The target is the lipoic acid-binding regulatory protein from Ruminobacter, or possibly one domain of it.

Target sequence: MTDNTNAPEKEEPKLEELIQFPAKLTFKFIGNNNDAVEGIIKTFFDEKLAIGSQISEGRKSRTGKYVTFNVSATVNDKETLHRIYNEGAELPHVQHVL

Starting nanobody, numbered sequentially along the chain: EVQLVESGGGLVQPGRSLTLSCAASGFTSSIGEVGWYRQAPGKQRELVAAISNRRTEYADSVKGRFTISRDNAKNSIYLQMNSLRPEDTALYYCAAKDYLDEREYWGQGTQVTVSS

Here is the predicted structure of the unmutated complex.
């Protein structure tokens, strides 16, 4: 039996490589449905990233365990975009960023 | 509704490599964690590897030999398995967790047999 070496080729352009910065983007944060998570997201944008944001609550998950937040911000560069996805997903009570 | 279909299993000699693929279809935008599990005959299903925005996790028995990856553009999850051992023989399942419907989705599995 031969080794299966059909792993996908790397280096397709990622979406962020196609974006012209600065760009106004909307992110969806999915977090635990509690009183703290919205403030944690807002503080992340305001203080750690130092960019302004508009946050609105979106839908809750089927049993209400999770809630989404739609976060709009003007993102000035690719590095900040990466921080939003990577550091955002590590925030307390945040489960997923898309 | 999400459907997962595994492929890439087979019979392989010890020390060789295989890549497992898992194609996801359906409404996948809130799938946040995906992983590979395995079940050997007479044993309980165990985690092999999982990947999310937060972390990548491996079972101790496969660290350094297996690599999980995810290609969101192709809705695919991969498990690269190197230096295969007879103990890796199992039915391998792809699984995905959707945060909004709060369900886990499972494939039907692909058999990996490591034997000389």
């Amino acid at each position: 039996m031969t080794d299966n070496t059909n792993a996908p080729e790397k280096e397709e352009p990622k979406l962020e490589e196609l974006i012209q910065f600065p760009a106004k983007l909307t992110f969806k944060f999915i977090g635990n449905n509690n009183d703290a998570v919205e403030g944690i997201i807002k503080t992340f944008f305001d203080e750690k990233l130092a960019i302004g944001s508009q946050i609105s609550e979106g839908r809750k998950s089927r049993t209400g365990k999770y809630v989404t937040f739609n976060v709009s911000a003007t993102v000035n560069d690719k590095e900040t975009l990466h921080r939003i996805y990577n550091e955002g997903a590590e925030l307390p009570h945040v489960q997923h960023v898309l | 509704e999400v459907q997962l279909v595994e492929s890439g299993g087979g019979l392989v000699q010890p020390g060789r490599s295989l890549t497992l693929s898992c194609a996801a279809s359906g409404f996948t935008s809130s799938i946040g964690e995906v992983g590979w599990y395995r079940q050997a005959p007479g044993k309980q299903r165990e985690l092999v590897a999982a990947i999310s925005n937060r972390r990548t996790e491996y079972a101790d028995s496969v660290k350094g030999r297996f690599t999980i990856s995810r290609d969101n553009a192709k809705n695919s999850i991969y498990l690269q398995m190197n230096s295969l051992r007879p103990e890796d023989t199992a039915l391998y399942y792809c699984a995905a967790k959707d945060y909004l419907d709060e369900r886990e989705y499972w494939g039907q599995g692909t058999q990996v047999t490591v034997s000389s």

Every structure here is computed, and every gain, loss or lack of change is an estimate rather than a measurement.

## Mutant 1: aspartate at 102

Aspartate in place of Glu102, in the binder's CDR3, is predicted to weaken binding. The glutamate hydrogen bonds to target Ser61 and Thr63 and to the backbone of Thr63 and Lys65, while resting against Tyr66. The mutant cannot be placed reliably on the target, but since it keeps the charge, the likely problem is its shorter reach into this loop.

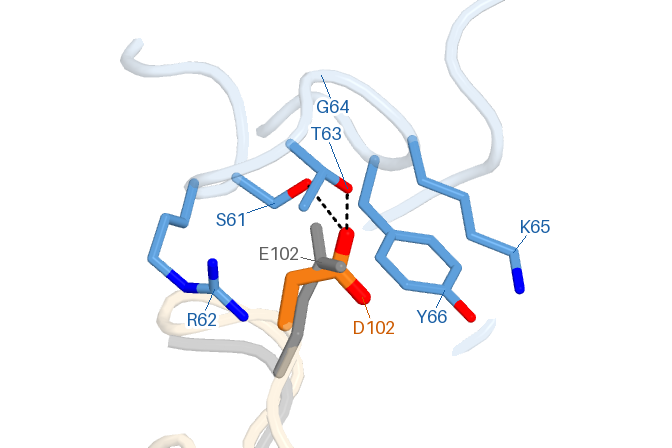
Aspartate (orange) in place of binder Glu102 (gray), with target residues Ser61 to Tyr66 in blue. These views use one predicted model apiece and draw its polar contacts as dashes; a bond that most other predictions lack is treated as absent in the text.

## Mutant 2: tyrosine at 102

Tyrosine in place of binder Glu102 is predicted to be deleterious. No dependable pose emerges. Tyrosine can hydrogen bond, but a hydroxyl on a bulky ring is probably a poor substitute for a carboxylate that accepts bonds from several directions around target Ser61 and Thr63.

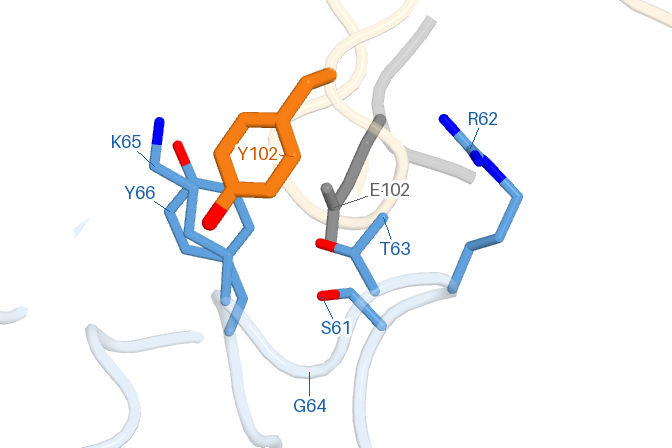
Tyrosine in place of binder Glu102, overlaid on the parent pose beside target Ser61 to Tyr66.

## Mutant 3: leucine at 102

With leucine in place of binder Glu102, binding is predicted to weaken. The mutant's contacts are uncertain, but a hydrocarbon side chain cannot reproduce the glutamate's hydrogen bonds to the target loop. Taken together, the replacements here suggest that both length and a polar tip matter, and Glu102 stays.

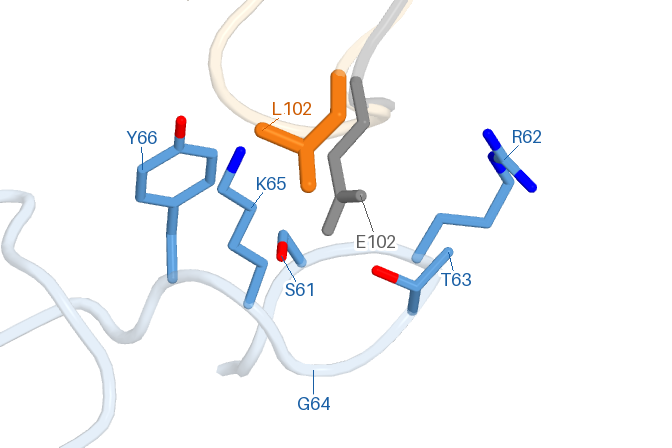
Leucine in place of binder Glu102, overlaid on the parent pose beside target Ser61 to Tyr66.

## Mutant 4: valine at 100

Valine in place of Leu100, in CDR3, is predicted to be damaging. The leucine nestles among target Ile30, Arg59, Ser61 and Thr68, and its backbone hydrogen bonds to that of Arg62. There is no trustworthy model of the mutant complex. Valine is shorter and branches next to the main chain, so it may fill this space less well.

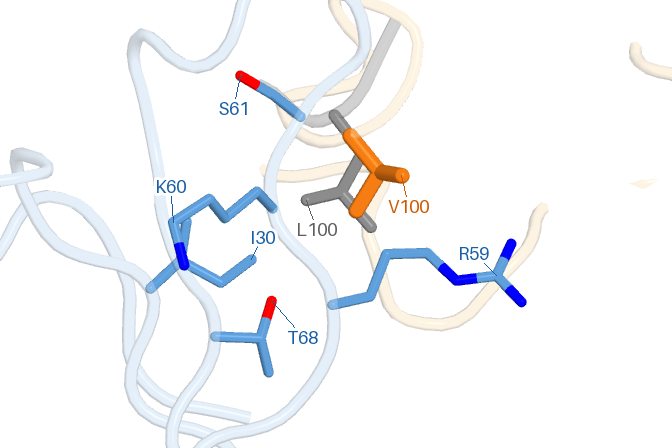
Valine in place of binder Leu100, with target Ile30, Arg59, Ser61 and Thr68.

## Mutant 5: phenylalanine at 99

Phenylalanine in place of Tyr99, in CDR3, is predicted to be neutral. The tyrosine lies against target Ile30, Tyr66, Gln95 and His96. Phenylalanine keeps the ring and could offer similar packing, although its placement is too uncertain to confirm that. The parent sequence keeps tyrosine.

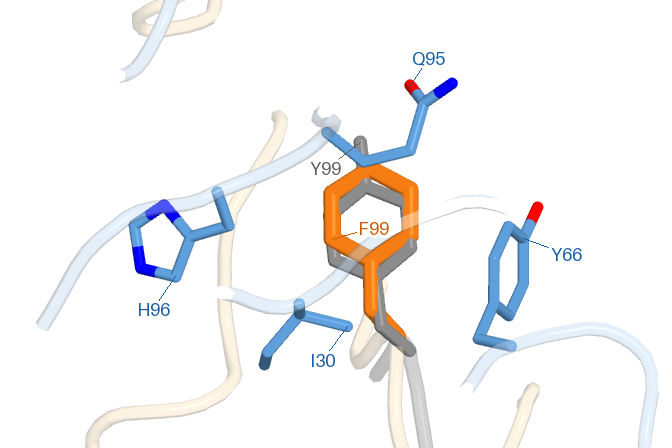
Phenylalanine in place of binder Tyr99, with target Ile30, Tyr66, Gln95 and His96.

## Mutant 6: arginine at 99

Arginine in place of binder Tyr99 is predicted to weaken binding. The new contacts cannot be assigned with confidence. A flexible, charged chain plausibly covers the patch around target Ile30 and Tyr66 less well than an aromatic ring, and it costs more to take out of water.

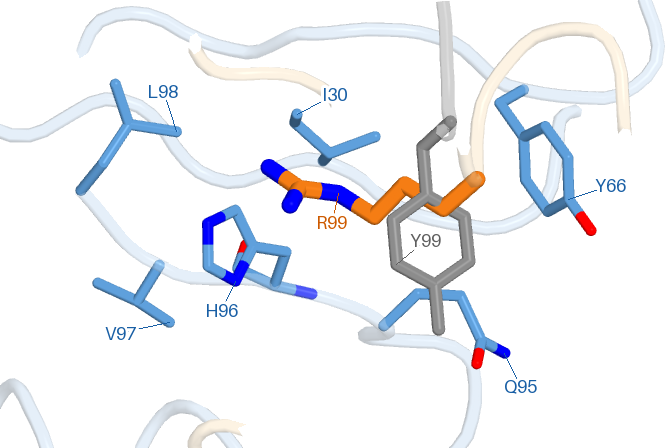
Arginine in place of binder Tyr99, overlaid on the parent pose near target Ile30, Tyr66, Gln95 and His96.

## Mutant 7: lysine at 53

Lysine in place of Asn53, in CDR2, is predicted to be tolerated, with no gain. The asparagine touches target Ala89 and hydrogen bonds to His96 and the backbone of Val97. Without a reliable pose, it is unclear how lysine keeps or makes up for those contacts. The replacement is not carried forward.

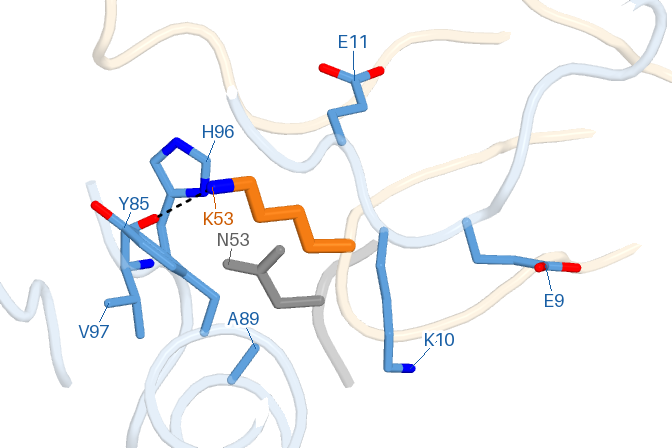
Lysine in place of binder Asn53, with target residues including Tyr85, Ala89, His96 and Val97.

## Mutant 8: tyrosine at 97

Tyrosine in place of Lys97, in CDR3, is predicted to be beneficial, and this mutant becomes the parent sequence. Both side chains only graze target Tyr66, so direct contacts do not explain the gain. The binder does shift on the target, which may mean that the ring changes how CDR3 is presented.

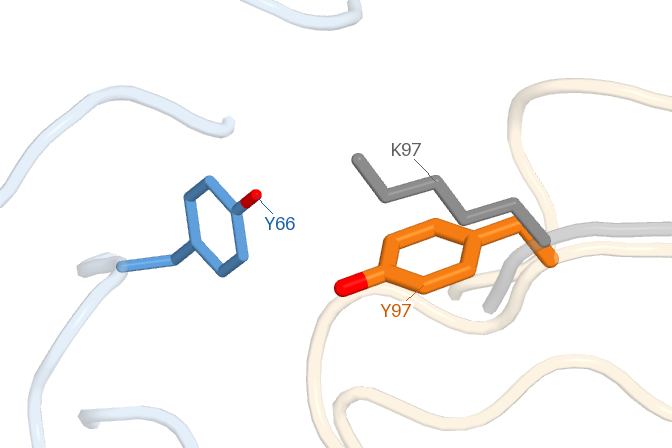
Tyrosine in place of binder Lys97, with target Tyr66.

## Mutant 9: asparagine at 101

Asparagine in place of Asp101, in CDR3, is predicted to be severely damaging. The aspartate hydrogen bonds to target Arg62 through its own backbone, which asparagine could also do, and the mutant gives no convincing pose. Because the side chains are so similar in size, the likeliest cause is the loss of negative charge near target Arg59 and Arg62.

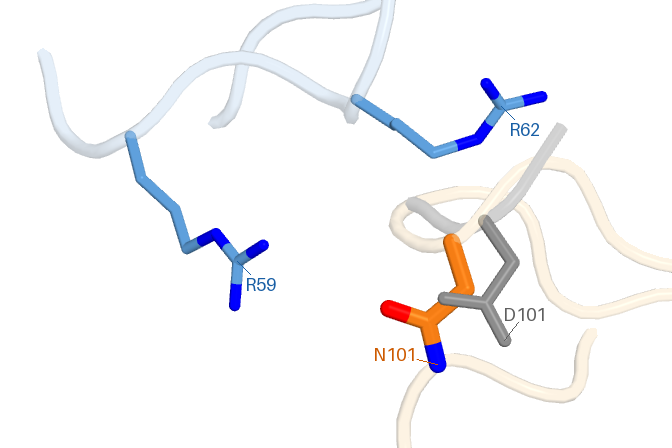
Asparagine in place of binder Asp101, with target Arg59 and Arg62.

## Mutant 10: phenylalanine at 99 with Tyr97

Phenylalanine in place of binder Tyr99, now in a parent sequence carrying Tyr97, is predicted to weaken binding greatly. The mutant cannot be positioned with confidence, so the fate of the ring's packing is unknown. The same replacement is neutral alongside Lys97, a reminder that tolerance in one background need not carry over to another.

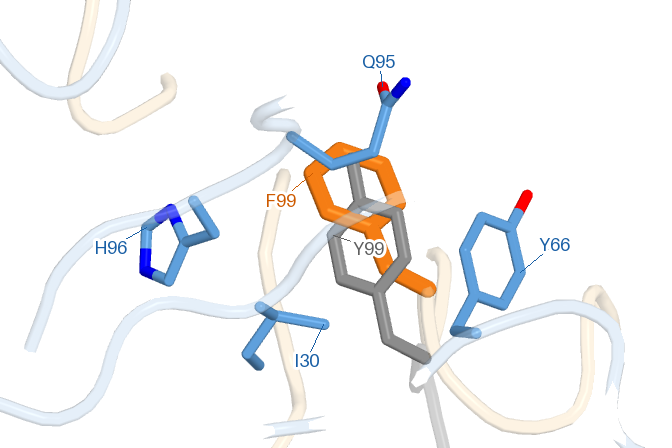
Phenylalanine in place of binder Tyr99, overlaid on the parent pose with target Ile30, Tyr66, Gln95 and His96.

## Mutant 11: glutamine at 53

Glutamine in place of binder Asn53 is predicted to strengthen binding and joins Tyr97 in the parent sequence. Like asparagine, it sits against target Ala89 and His96 and hydrogen bonds to His96 and the Val97 backbone. The pose moves, however: binder Leu100 gains packing against target Ile30, and Glu102 gains a hydrogen bond to the backbone of target Gly64. The extra methylene may let CDR2 keep its hold while CDR3 settles more comfortably.

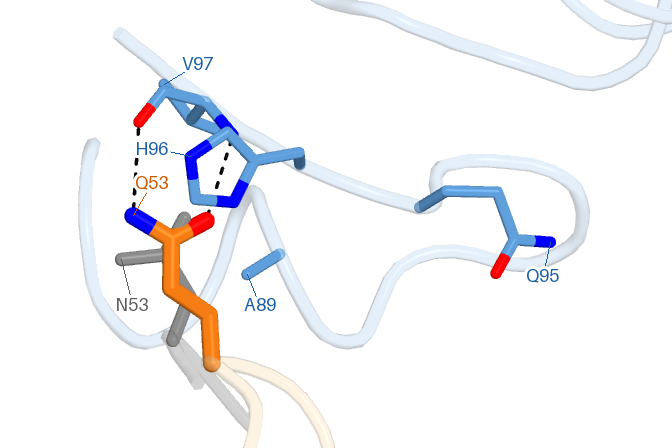
Glutamine in place of binder Asn53, with target Ala89, Gln95, His96 and Val97.

## Mutant 12: valine at 54

Valine in place of Arg54, in CDR2, is predicted to be deleterious. Arginine hydrogen bonds to the target backbone at Ala89, Leu91 and Val94, where a helix gives way to a loop, and leans on Gln95. Valine only touches Ala89. The binder also shifts, separating Tyr97 from target Tyr66 and breaking the bonds from Glu102 to the backbone of target Gly64 and Lys65. The carbonyls at this helix end probably need a long hydrogen bond donor.

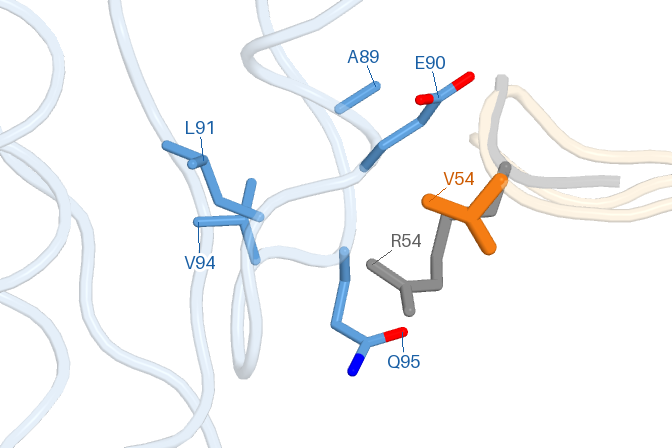
Valine in place of binder Arg54, with target Ala89, Leu91, Val94 and Gln95.

## Mutant 13: glutamate at 101

Glutamate in place of binder Asp101 is predicted to be advantageous and enters the parent sequence. Its backbone still bonds to target Arg62, and the longer side chain now forms a salt bridge with target Arg59. That appears to outweigh the loss of binder Tyr97's packing against target Tyr66 and of Glu102's bonds to the backbone of target Gly64 and Lys65. Together with the asparagine result, this argues for a negative charge with enough reach to meet the arginine.

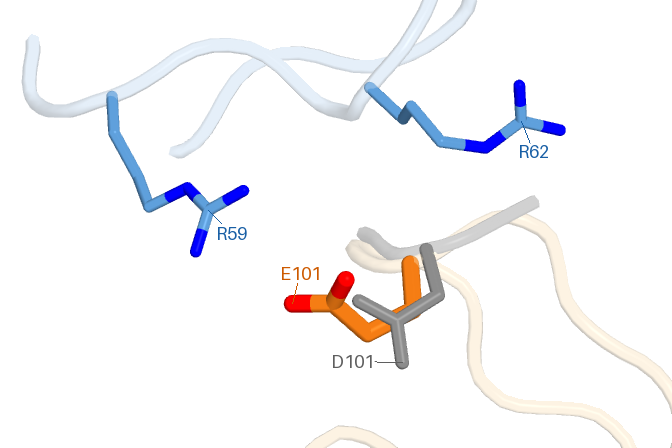
Glutamate in place of binder Asp101, with target Arg59 and Arg62.

## Mutant 14: lysine at 54

With lysine in place of binder Arg54, the effect is predicted to be neutral. Lysine preserves the hydrogen bonds to the backbone of target Ala89, Leu91 and Val94 and the contact with Gln95, and adds packing against Ala89. Unlike valine, either long, positive side chain seems to satisfy the helix end. Arginine stays in the parent sequence.

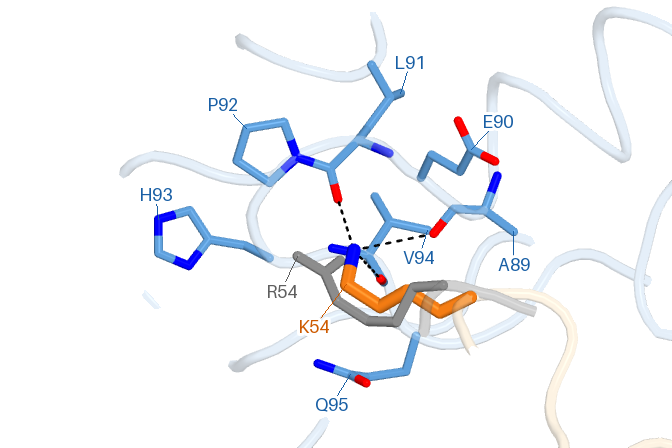
Lysine in place of binder Arg54, with target Ala89 to Gln95.

## Mutant 15: phenylalanine at 99 with Gln53 and Glu101

In the parent sequence carrying Gln53, Tyr97 and Glu101, phenylalanine in place of Tyr99 is predicted to be damaging. The ring still meets target Ile30, Tyr66, Gln95 and His96, and the backbone of binder Ser29 even gains a hydrogen bond to His96. The contacts therefore do not reveal why the hydroxyl is favored.

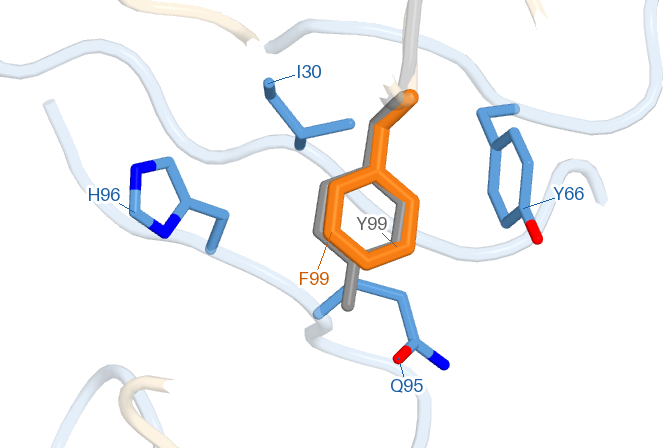
Phenylalanine in place of binder Tyr99, among target Ile30, Tyr66, Gln95 and His96.

## Mutant 16: tyrosine at 32

Tyrosine in place of Gly32, in CDR1, is predicted to be strongly deleterious. The glycine just brushes target His96, and the tyrosine finds no stable contact. Meanwhile binder Ser29 comes away from target Leu98, and Tyr99 from target Ile30 and His96. A large ring here probably crowds neighboring residues out of position.

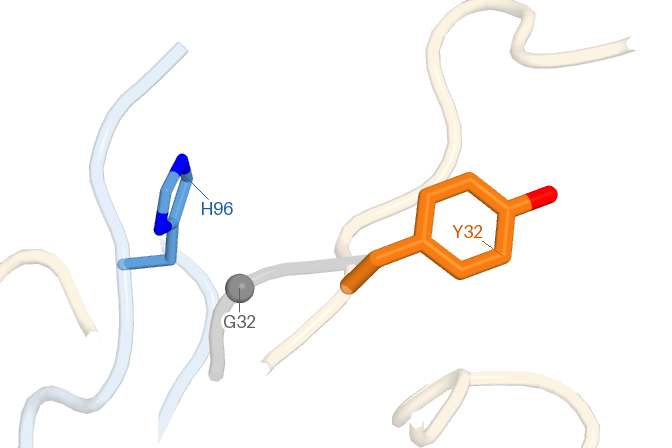
Tyrosine in place of binder Gly32, with target His96.

## Mutant 17: arginine at 30

Arginine in place of Ser30, in CDR1, is predicted to weaken binding. Serine makes only glancing contact with target Ile30 and Leu98, whereas arginine brings a positive charge close to target Arg59. Packing is also lost between binder Ser29 and target Leu98, and between binder Tyr99 and target Ile30. Charge repulsion is a likely contributor.

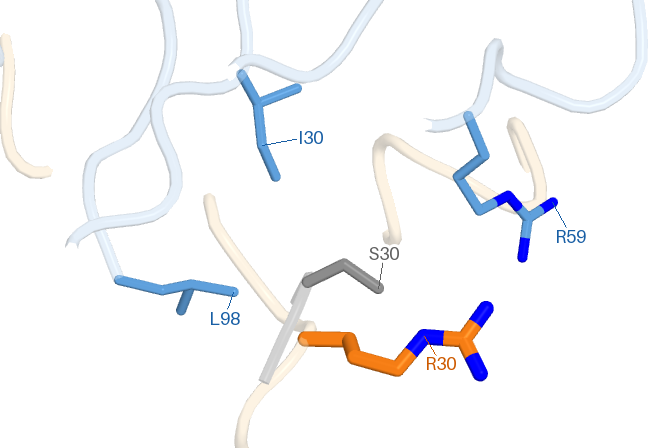
Arginine in place of binder Ser30, with target Ile30, Arg59 and Leu98.

## Mutant 18: tyrosine at 53

Tyrosine in place of binder Gln53 is predicted to be highly damaging. The ring lies against target Tyr85, giving up the contact with Ala89 and the hydrogen bonds to His96 and Val97. In the altered pose, binder Arg54 touches target Asn86 and loses its bonds to the backbone of Ala89, Leu91 and Val94. The rigid ring seems to dislodge both CDR2 anchors at once.

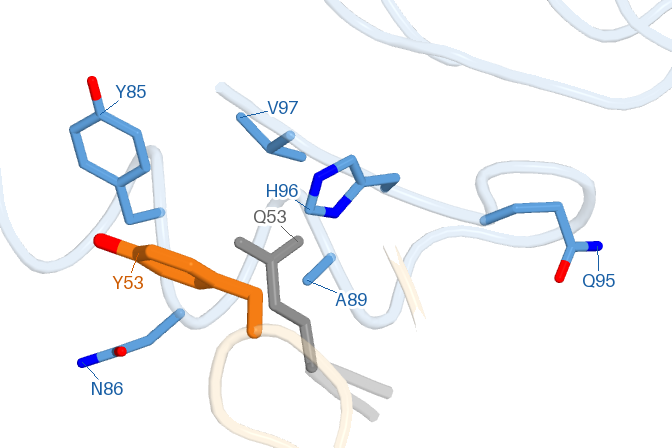
Tyrosine in place of binder Gln53, with target Tyr85, Asn86, Ala89, His96 and Val97.

## Mutant 19: leucine at 97

Leucine in place of binder Tyr97 is predicted to be deleterious, so tyrosine stays. The tyrosine's faint contact with target Tyr66 gives way to no consistent contact at all. So small a change hardly explains the result, though the advantage of tyrosine over both lysine and leucine suggests a role in supporting CDR3.

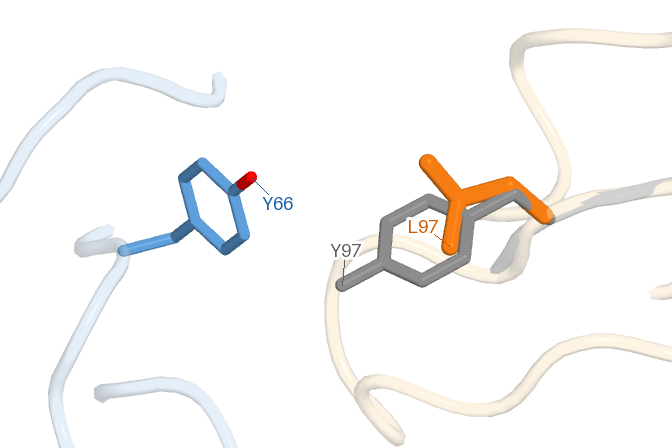
Leucine in place of binder Tyr97, with target Tyr66.

## The resulting design and what the target favors

The best design overall is mutant 13: EVQLVESGGGLVQPGRSLTLSCAASGFTSSIGEVGWYRQAPGKQRELVAAISQRRTEYADSVKGRFTISRDNAKNSIYLQMNSLRPEDTALYYCAAYDYLEEREYWGQGTQVTVSS

It carries glutamine in place of Asn53, tyrosine in place of Lys97 and glutamate in place of Asp101. Together these replacements are predicted to be highly advantageous relative to the starting nanobody, although confidence in the modelled interface is only moderate.

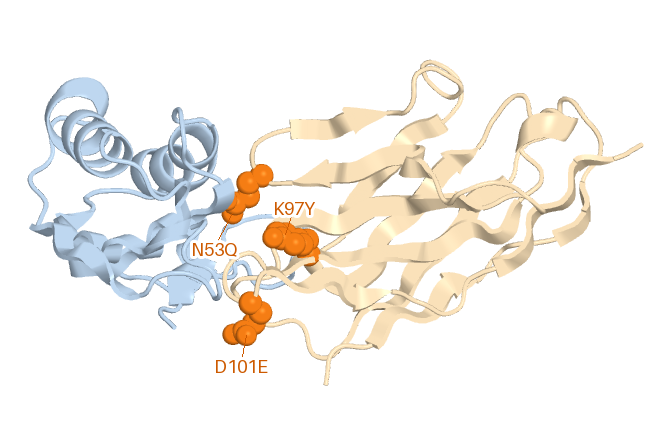
The whole final complex, with the target pale blue, the binder pale orange and the side chains of binder Gln53, Tyr97 and Glu101 as orange spheres.

The predictions favor a binder that holds this target through CDR3 and CDR2, with additional packing from binder Ser29 on target Met1 and Leu98 and from framework Ala73 on target Glu11. In CDR3, they favor tyrosine at 99 and leucine at 100 to cover the surface around target Ile30. Glutamate is preferred at both 101 and 102, the former pairing with target Arg59 and the latter hydrogen bonding to the loop around Ser61 and Thr63. Tyrosine at 97 helps despite making little contact.

In CDR2, the predictions favor glutamine at 53 for hydrogen bonds to target His96 and Val97, and arginine or lysine at 54 for the backbone at the helix end. They argue against shortening binder residues 100 or 102, removing the charge at 54, 101 or 102, and putting arginine at 30 or 99. They also disfavor a bulky ring at 32 or 53 and, once Tyr97 is present, even the loss of the hydroxyl from Tyr99.